A tryptophan sits amid the site studied here, on a death domain-containing protein from the sponge Amphimedon queenslandica. The binder is an antibody Fv, with its VH and VL chains each numbered sequentially. All structures and outcomes come from computation, not measurement.

Target: LKQLMKIFMPSVNHYELIGIGLGVDVSDLQPLPTMTVTNLRLVFQRWMDSGQDVNWDKLIEVCQDYPEQLGKAKNTLDNLLL

Starting design: VH: QVQLVQSGAEVKKPGASVKVSCKASGYTFTKYVVGWFRQAPGQGLEWIGDIYPNNGNTNYNEIFKGKATMTADTSTNTAYMELSSLRSEDTAVYYCSRRDLYRGYDYWGQGTLVTVSS VL: DIQMTQRPDSLSASVGDRVTMSCKSSQSLNFLNLFNDMLTWYQQKPGQPPKLLIYWASRRYSGVPDRFSGSGSGTDFTFTISSLQPEDIATYYCQNRLKGPYTFGQGTKVEIK

Predicted structure:
């Protein structure tokens, strides 16, 4: 979880898009500026707990589906894969 | 139509050098790493190193440092590997390959046989 | 350096047989200690360059037939051909893609008996 937060923190305001892309229920998350970090953490926890498509391929796919919103996160991930 | 076309077979004497070329087409050359590999007759594959054509940075397998020198020319979309101080043990097929960041070495050149004999 | 060991060195099977081979790494190939592993499988037919079949230990590359699959995690990996075809005669290699040097296993040669 810690590594995922590091990669996606630059895109933390897009936690709802990330959740939708991962197939995670986000309907109960509070849309407050002070909650963005907590919400992103919940999205990843729910995804990992779901056991569905919990792999790097899915995360890469989500980044590719939302290039403008998740570009910073994608760049961080790409640099780690170089 | 990604394609990597290597230079032709070479026969060299011990102590000589050889420079193998690898011309890329069908993709943006500067967006992908080029890897170089060796396969001696009847043997497995060895990674020689990677070159990043975007900036010229290289990453060598330690056993090939001082033996192999990789370069890239972005104006001709061509990667090169020079082998120095050739010995009979350097007789092998040498491959270039494109490295996709997520999938790995997905396209390969046809191979270049380098034969070192006296 | 990460050492890659394949077994068996060679095998013979009939058309239609299920074929399996193993690849063991001396260190975990898990990327960032999360999810899937950075292990690739290649097919090499005589006189040809290697062909990428499987990446991330279990993902088929584009255009690779469904009969080819990969599994395993950490240090232990398996490659399977569910129904061997005549055109599958080749040597199969696993490769560490986690960190350099990007070492290969010694290969498993597959023949039709």
């Amino acid at each position: 979880l810690k590594q995922l937060m590091k990669i996606f923190m630059p895109s933390v305001n897009h936690y709802e898009l990330i959740g939708i892309g991962l197939g995670v229920d986000v309907s109960d998350l509070q849309p407050l500026p002070t909650m963005t970090v907590t919400n992103l953490r919940l999205v990843f926890q729910r995804w990992m707990d779901s056991g569905q498509d919990v792999n790097w391929d899915k995360l890469i796919e989500v980044c590719q589906d939302y290039p403008e919103q998740l570009g910073k996160a994608k760049n961080t991930l790409d640099n780690l894969l170089l | 139509q990604v394609q990597l076309v290597q230079s032709g077979a070479e026969v060299k004497k011990p102590g000589a050098s050889v420079k193998v070329s690898c011309k890329a087409s069908g993709y943006t050359f500067t967006k992908y790493v080029v890897g170089w590999f060796r396969q001696a007759p009847g043997q497995g594959l060895e990674w020689i190193g990677d070159i990043y054509p975007n900036n010229g940075n290289t990453n060598y397998n330690e056993i090939f440092k001082g033996k192999a020198t990789m370069t890239a020319d972005t104006s001709t979309n061509t990667a090169y590997m020079e082998l120095s101080s050739l010995r009979s043990e350097d007789t092998a097929v040498y491959y270039c390959s494109r490295r996709d960041l997520y999938r790995g070495y997905d396209y390969w050149g046809q191979g270049t046989l380098v034969t070192v004999s006296s | 350096d990460i050492q890659m060991t394949q077994r068996p060195d060679s095998l013979s099977a009939s058309v239609g047989d299920r074929v399996t081979m193993s690849c063991k790494s001396s260190q975990s190939l898990n990327f960032l200690n999360l999810f899937n592993d950075m292990l690739t499988w290649y097919q090499q037919k005589p006189g040809q360059p290697p062909k990428l079949l499987i990446y991330w230990a279990s993902r088929r590359y584009s255009g690779v037939p469904d009969r080819f699959s990969g599994s395993g995690s950490g240090t232990d990996f398996t490659f399977t051909i569910s129904s061997l075809q005549p055109e599958d005669i080749a040597t199969y290699y696993c490769q560490n893609r986690l960190k350099g040097p990007y070492t290969f296993g010694q290969g498993t040669k597959v023949e039709i008996k």

At the start, CDR-L1 gathers around that tryptophan, target W56, while CDR-H3 meets target D78, L81 and L82. Each design is built on and compared with the best so far, the incumbent.

## Design 1: Histidines and a methionine

What does VH Y102H with VL L32M/R59H do? VH Y102 touches target I60 and L81 and hydrogen-bonds to K74 and D78. VL L32 rests on target W56, and VL R59 forms a salt bridge with target D57.

Prediction: The set is expected to hurt badly, and the starting design stays. No reliable binding mode emerges. Histidine, short and mostly neutral, may be a poor substitute beside D57, but the changes cannot be separated.

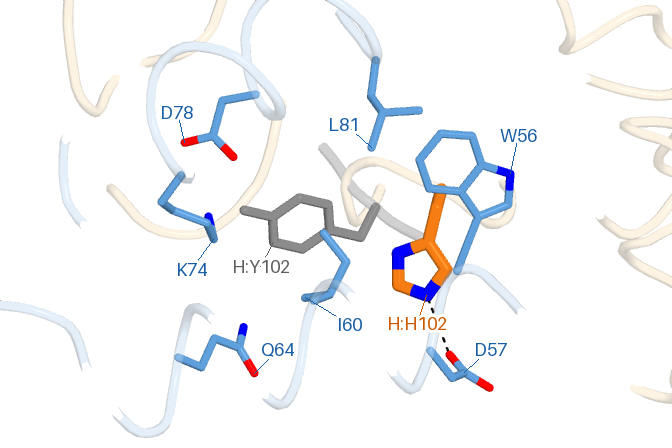
VH Y102H near target I60, K74, D78 and L81, with the old side chain gray, the new one orange and target residues blue. In every panel, a dashed line is a polar contact in that particular model; the discussion ignores those that don't recur across predictions.

## Design 2: Branching and a proline

How does VH N57Q/L101I with VL M38P fare? VH N57 has no lasting target contact, VH L101 lies against target D78, L81 and L82, and VL M38 touches L81.

Prediction: Binding is expected to stay about level, so nothing carries forward. Isoleucine keeps leucine's partners, while neither glutamine nor proline engages the target. VH R99 and VL Y102 gain hydrogen bonds to the backbone of target L81 and L82 respectively, perhaps offsetting losses.

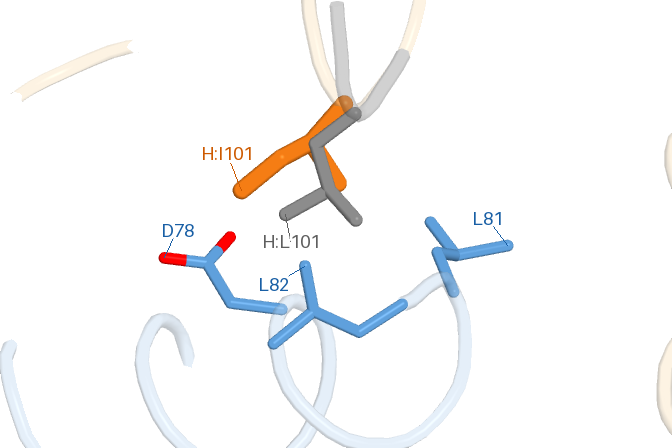
VH L101I beside target D78, L81 and L82.

## Design 3: Proline alone

What about VL M38P by itself, replacing the methionine that touches target L81?

Prediction: It is expected to hurt, and is dropped. Proline falls short of L81, and VH Y102 trades its hydrogen bonds with target K74 and D78 for contacts with W56 and D57. In this pose, methionine probably provides useful nonpolar support.

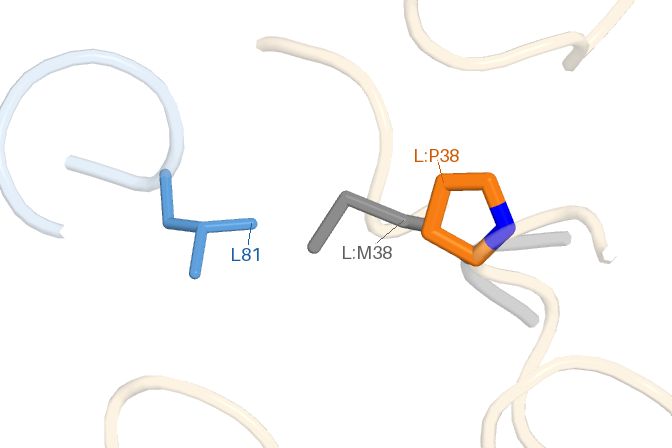
VL M38P near target L81.

## Design 4: Both third loops

What comes of VH L101I with VL P101N/Y102F? VH L101 touches target D78, L81 and L82. VL P101 makes no steady contact, and VL Y102 only grazes L82.

Prediction: The combination is expected to help and becomes the incumbent. Isoleucine retains D78 and L82, and VH R99 now hydrogen-bonds to the backbone of target L81 and L82. Neither new VL residue holds the target, so they may act indirectly, through loop shape. No single change can be credited.

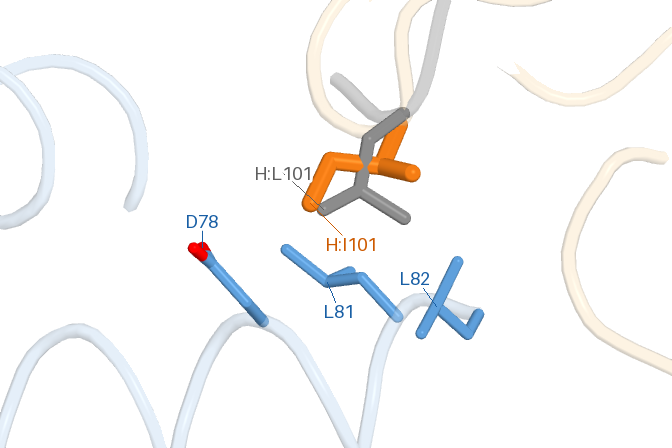
VH L101I with target D78, L81 and L82.

## Design 5: Arginine, tyrosine and proline

How does the interface take VH Y102R with VL F35Y/M38P? VH Y102 bonds to target K74 and D78 and touches I60 and L81. VL F35 nestles among target L4, W47, M48, V54, N55 and W56, and VL M38 meets L81.

Prediction: These changes are expected to help, and all are kept. The pose shifts. VH R102 lies against target I60 and E61, VL Y35 pairs backbone to backbone with target V54, and VL P38 brushes W56 and L81. VH R99 gains a salt bridge to target D78, and VH W47 reaches L82.

Arginine plausibly suits this acidic stretch of the target. The proline that was unfavorable alone now belongs to an improved design, though it may simply be tolerated.

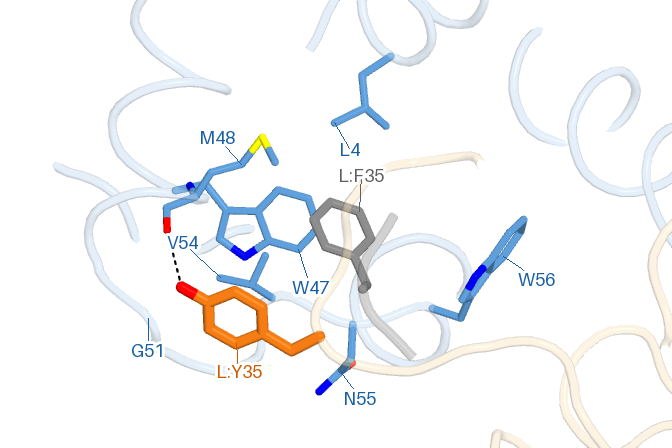
VL F35Y among target L4, W47, M48, G51, V54, N55 and W56.

## Design 6: Tyrosine at VH 102

What happens with VH R102Y, which swaps the arginine against target I60 and E61 for the original residue?

Prediction: The reversal is expected to hurt severely, leaving no dependable model of the complex, so arginine stays. This single change shows how much the incumbent relies on R102. Tyrosine served the earlier pose, but the shifted one seems to need a long, positive side chain.

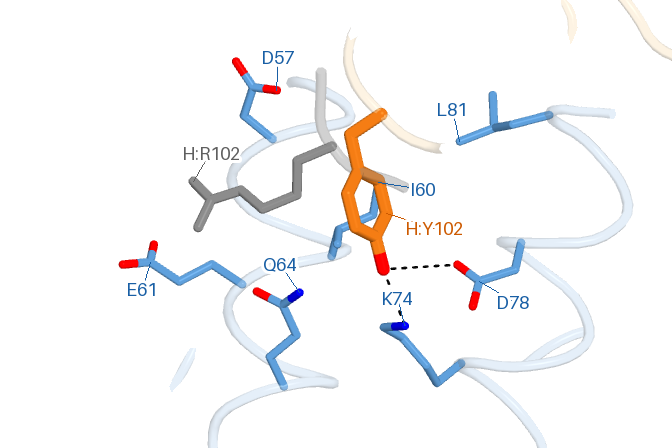
VH R102Y near target D57, I60, E61, Q64, K74, D78 and L81.

## Design 7: An acid in CDR-L1

What does VL N36E do? The asparagine touches target N55 and W56 and hydrogen-bonds to the W56 backbone.

Prediction: Glutamate is expected to help, making this the new incumbent. It gives up W56 and hydrogen-bonds to N55, whose amide is a natural donor for a carboxylate. VH R102 also gains a salt bridge with target E61, so some benefit may come from the wider interface settling.

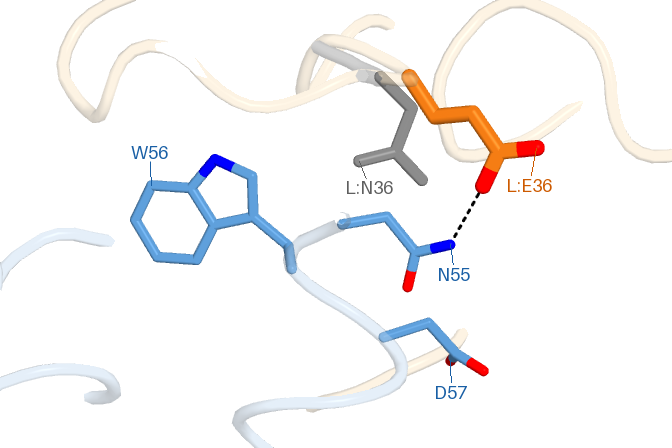
VL N36E beside target N55, W56 and D57.

## Design 8: Around the chain end

How does VH Y52E/R99F with VL R97A perform? VH Y52 hydrogen-bonds to target D78, and VH R99 forms a salt bridge with it. Both R99 and VL R97 bond to the backbone of target L82, the last residue of the sequence shown.

Prediction: This is expected to hurt greatly, and the incumbent holds. The model finds no convincing pose. Removing both arginines and placing an acid near D78 probably turns attraction into repulsion.

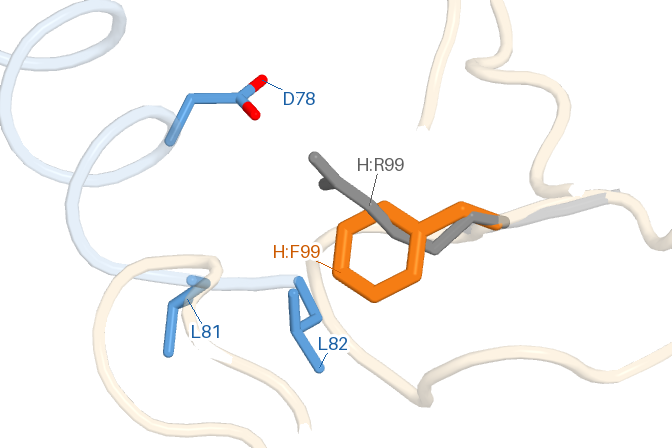
VH R99F laid onto the earlier design's pose, with target D78, L81 and L82.

## Design 9: Three VL positions

What follows from VL L34T/R97I/T103L? VL L34 sits against target W47, V54, N55 and W56. VL R97 touches target L81 and bonds to L82, which VL T103 also contacts.

Prediction: The trio is expected to hurt sharply and is discarded, with no trustworthy complex to inspect. Threonine may be too small and polar for the tryptophan patch, and isoleucine lacks arginine's side-chain donors.

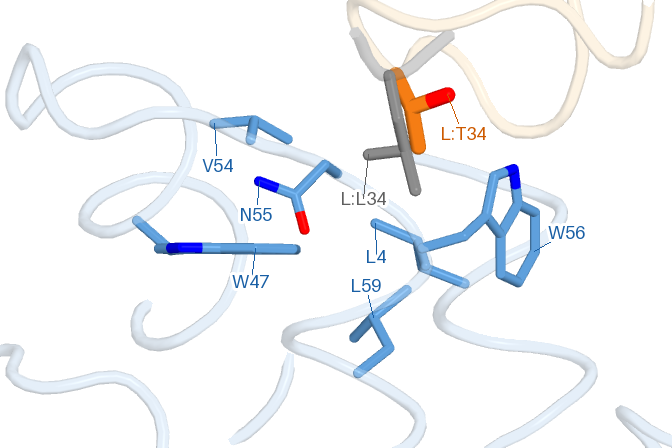
VL L34T among target L4, W47, V54, N55, W56 and L59.

## Design 10: A hydroxyl, a charge and a glycine

What is the effect of VH Y52F with VL Y35R/L98G? VH Y52 hydrogen-bonds to target D78, VL Y35 pairs with the backbone of target V54, and VL L98 skims W56 and L80 through L82.

Prediction: These are expected to hurt heavily, and none is kept. The binder's placement becomes uncertain. Phenylalanine lacks the hydroxyl for D78 and glycine could loosen CDR-L3, but either explanation is tentative.

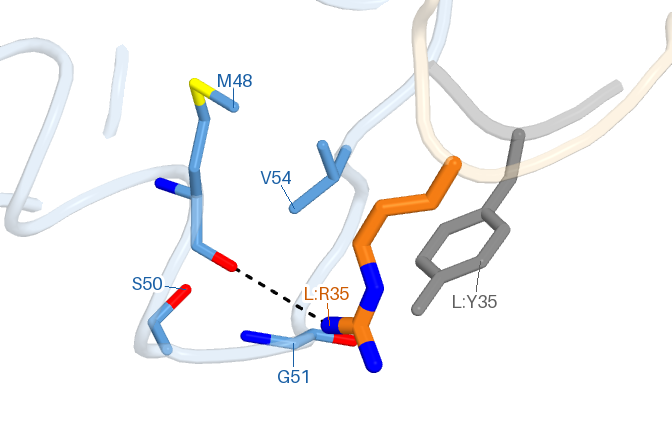
VL Y35R near target M48, S50, G51 and V54.

## Design 11: Moving glycines

Where does VH R102G with VL L98F/G100S lead? VH R102 now forms salt bridges with target D57 and E61. VL L98 lightly contacts target W56 and L80 through L82, and VL G100 grazes L82.

Prediction: The set is expected to hurt a great deal and is rejected. No credible pose remains. Losing R102 is a likely cause, given design 6, though the VL changes may contribute.

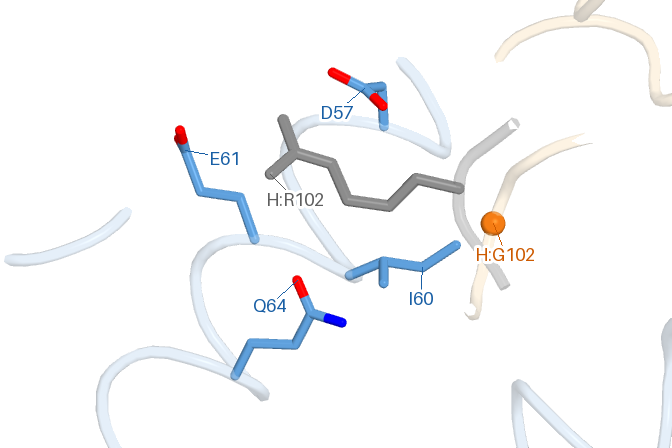
VH R102G laid onto the earlier design's pose, with target D57, I60, E61 and Q64.

## Design 12: Relocating an arginine

Can the charge move along CDR-H3, through VH R99S/I101R with VL Y35T? VH R99 engages target D78 and L82, VH I101 touches I60 and D78, and VL Y35 pairs with V54.

Prediction: The move is expected to hurt substantially, so the incumbent stands. VH R101 does form a salt bridge with D78, and VL T35 keeps the backbone pairing. However, VH S99 hardly reaches L82, and VH Y52 loses D78. The position of the charge seems to matter.

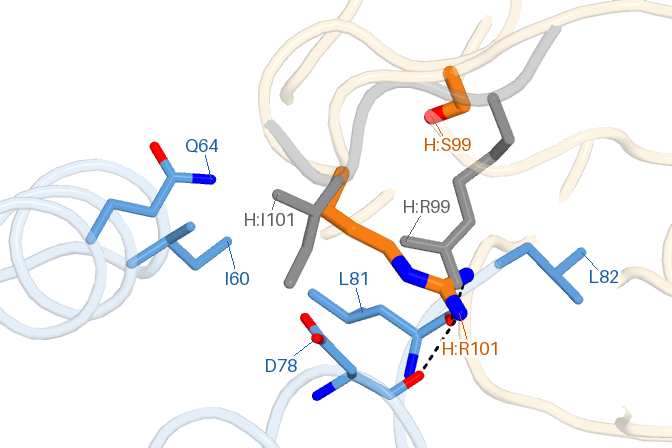
VH R99S/I101R with target I60, Q64, D78, L81 and L82.

## Design 13: Larger side chains

What does added bulk do in VH Y105W with VL N33R/L34F? VH Y105 touches target L82, VL N33 touches M48, and VL L34 meets W47 and V54 through W56.

Prediction: It is expected to hurt considerably and is not adopted. VL F34 extends to target L4, M48 and L59, VH W105 keeps L82, and VL R33 only brushes M48. Meanwhile VH Y52 loses D78, and VH R99 loses its bond to L82. Bulk may pull the polar contacts out of register.

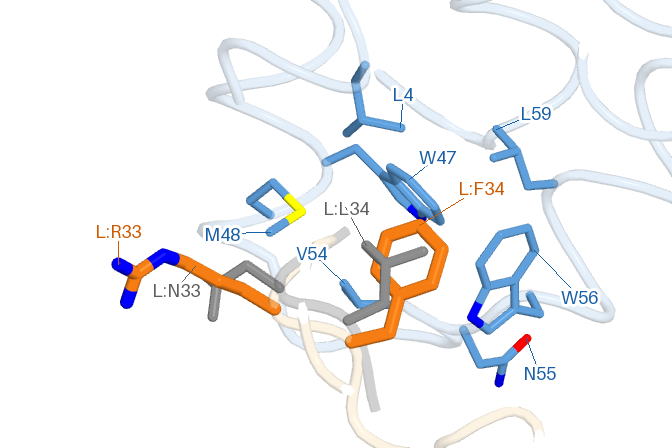
VL N33R/L34F among target L4, W47, M48, V54, N55, W56 and L59.

## Design 14: Nonpolar swaps

How does VL L32I/G100M/T103W compare? VL L32 rests on target I7 and W56, G100 grazes target L82, and T103 sits against it.

Prediction: The swaps are expected to hurt markedly and are set aside. VL I32 exchanges I7 for target Q3, W103 retains L82, and M100 finds no partner. These modest differences do not explain so large a drop.

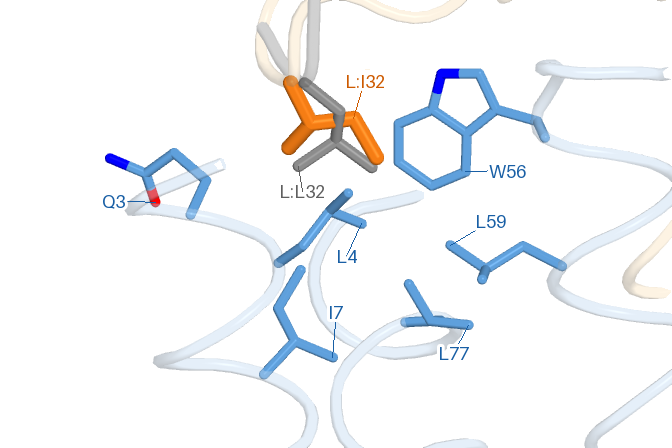
VL L32I near target Q3, L4, I7, W56, L59 and L77.

## Design 15: Hydrophobics in CDR-H3

What results from VH R99W/R102L with VL L34F? The arginines form salt bridges, R99 with target D78 and R102 with D57 and E61. VL L34 lies by target W47 and W56.

Prediction: The design is expected to hurt binding badly and goes no further. VH W99 covers target D78, L81 and L82, VH L102 touches D57 and I60, and VL F34 adds L59. But the salt bridges vanish and VH Y52 leaves D78. Nonpolar contact apparently cannot replace the charge pairing.

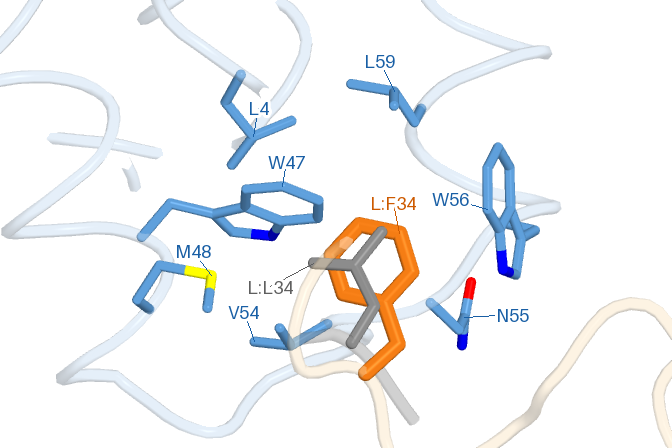
VL L34F among target L4, W47, M48, V54, N55, W56 and L59.

## Design 16: Three arginine positions

What does VH R102Y with VL R59S/R97G bring? VH R102 pairs with target D57 and E61, VL R59 with D57, and VL R97 with the L82 backbone.

Prediction: Together they are expected to hurt severely, and the incumbent remains. No well-defined complex forms in the model. R102Y was damaging alone in design 6, so this says little about the other changes.

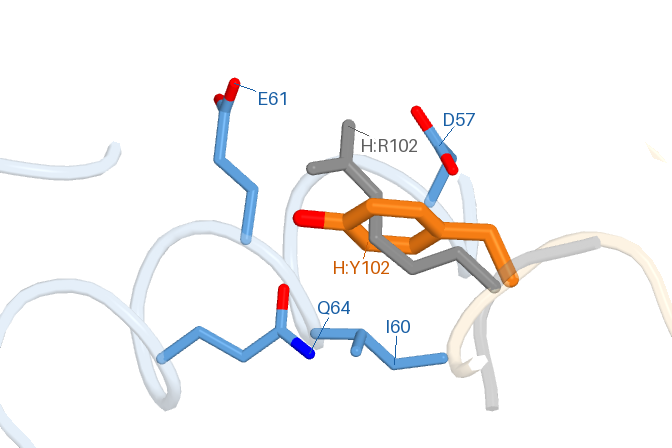
VH R102Y laid onto the earlier design's pose, with target D57, I60, E61 and Q64.

## What this target wants

The best overall is design 7, carrying VH L101I/Y102R and VL F35Y/N36E/M38P/P101N/Y102F. Its interface is confidently modelled, and it is predicted to bind far better than the start.

Final design: VH: QVQLVQSGAEVKKPGASVKVSCKASGYTFTKYVVGWFRQAPGQGLEWIGDIYPNNGNTNYNEIFKGKATMTADTSTNTAYMELSSLRSEDTAVYYCSRRDIRRGYDYWGQGTLVTVSS VL: DIQMTQRPDSLSASVGDRVTMSCKSSQSLNFLNLYEDPLTWYQQKPGQPPKLLIYWASRRYSGVPDRFSGSGSGTDFTFTISSLQPEDIATYYCQNRLKGNFTFGQGTKVEIK

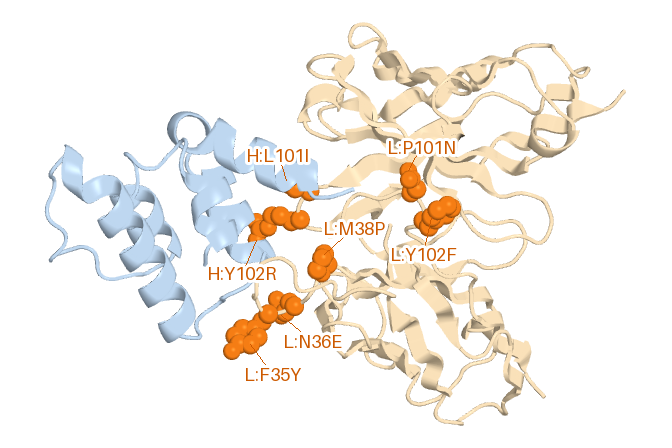
The whole final complex, with the target pale blue, the binder pale orange and side chains that differ from the start as orange spheres.

The predictions favor positive charge facing the target's acids: VH R102 at D57 and E61, VL R59 at D57, and VH R99 at D78, supported by the VH Y52 hydroxyl. VH R99 and VL R97 also hold the L82 backbone, although that chain end may not exist in the full protein.

Around target W47 and W56, they favor moderately sized nonpolar residues, VL L32 and L34. Beside these, VL Y35 pairs with the V54 backbone and VL E36 hydrogen-bonds to N55. Single changes directly support VH R102 and VL E36, while the other preferences rest on grouped changes and modelled contacts.

The predictions argue against removing or relocating the arginines, placing an acid near D78, and adding bulk at the expense of the polar contacts.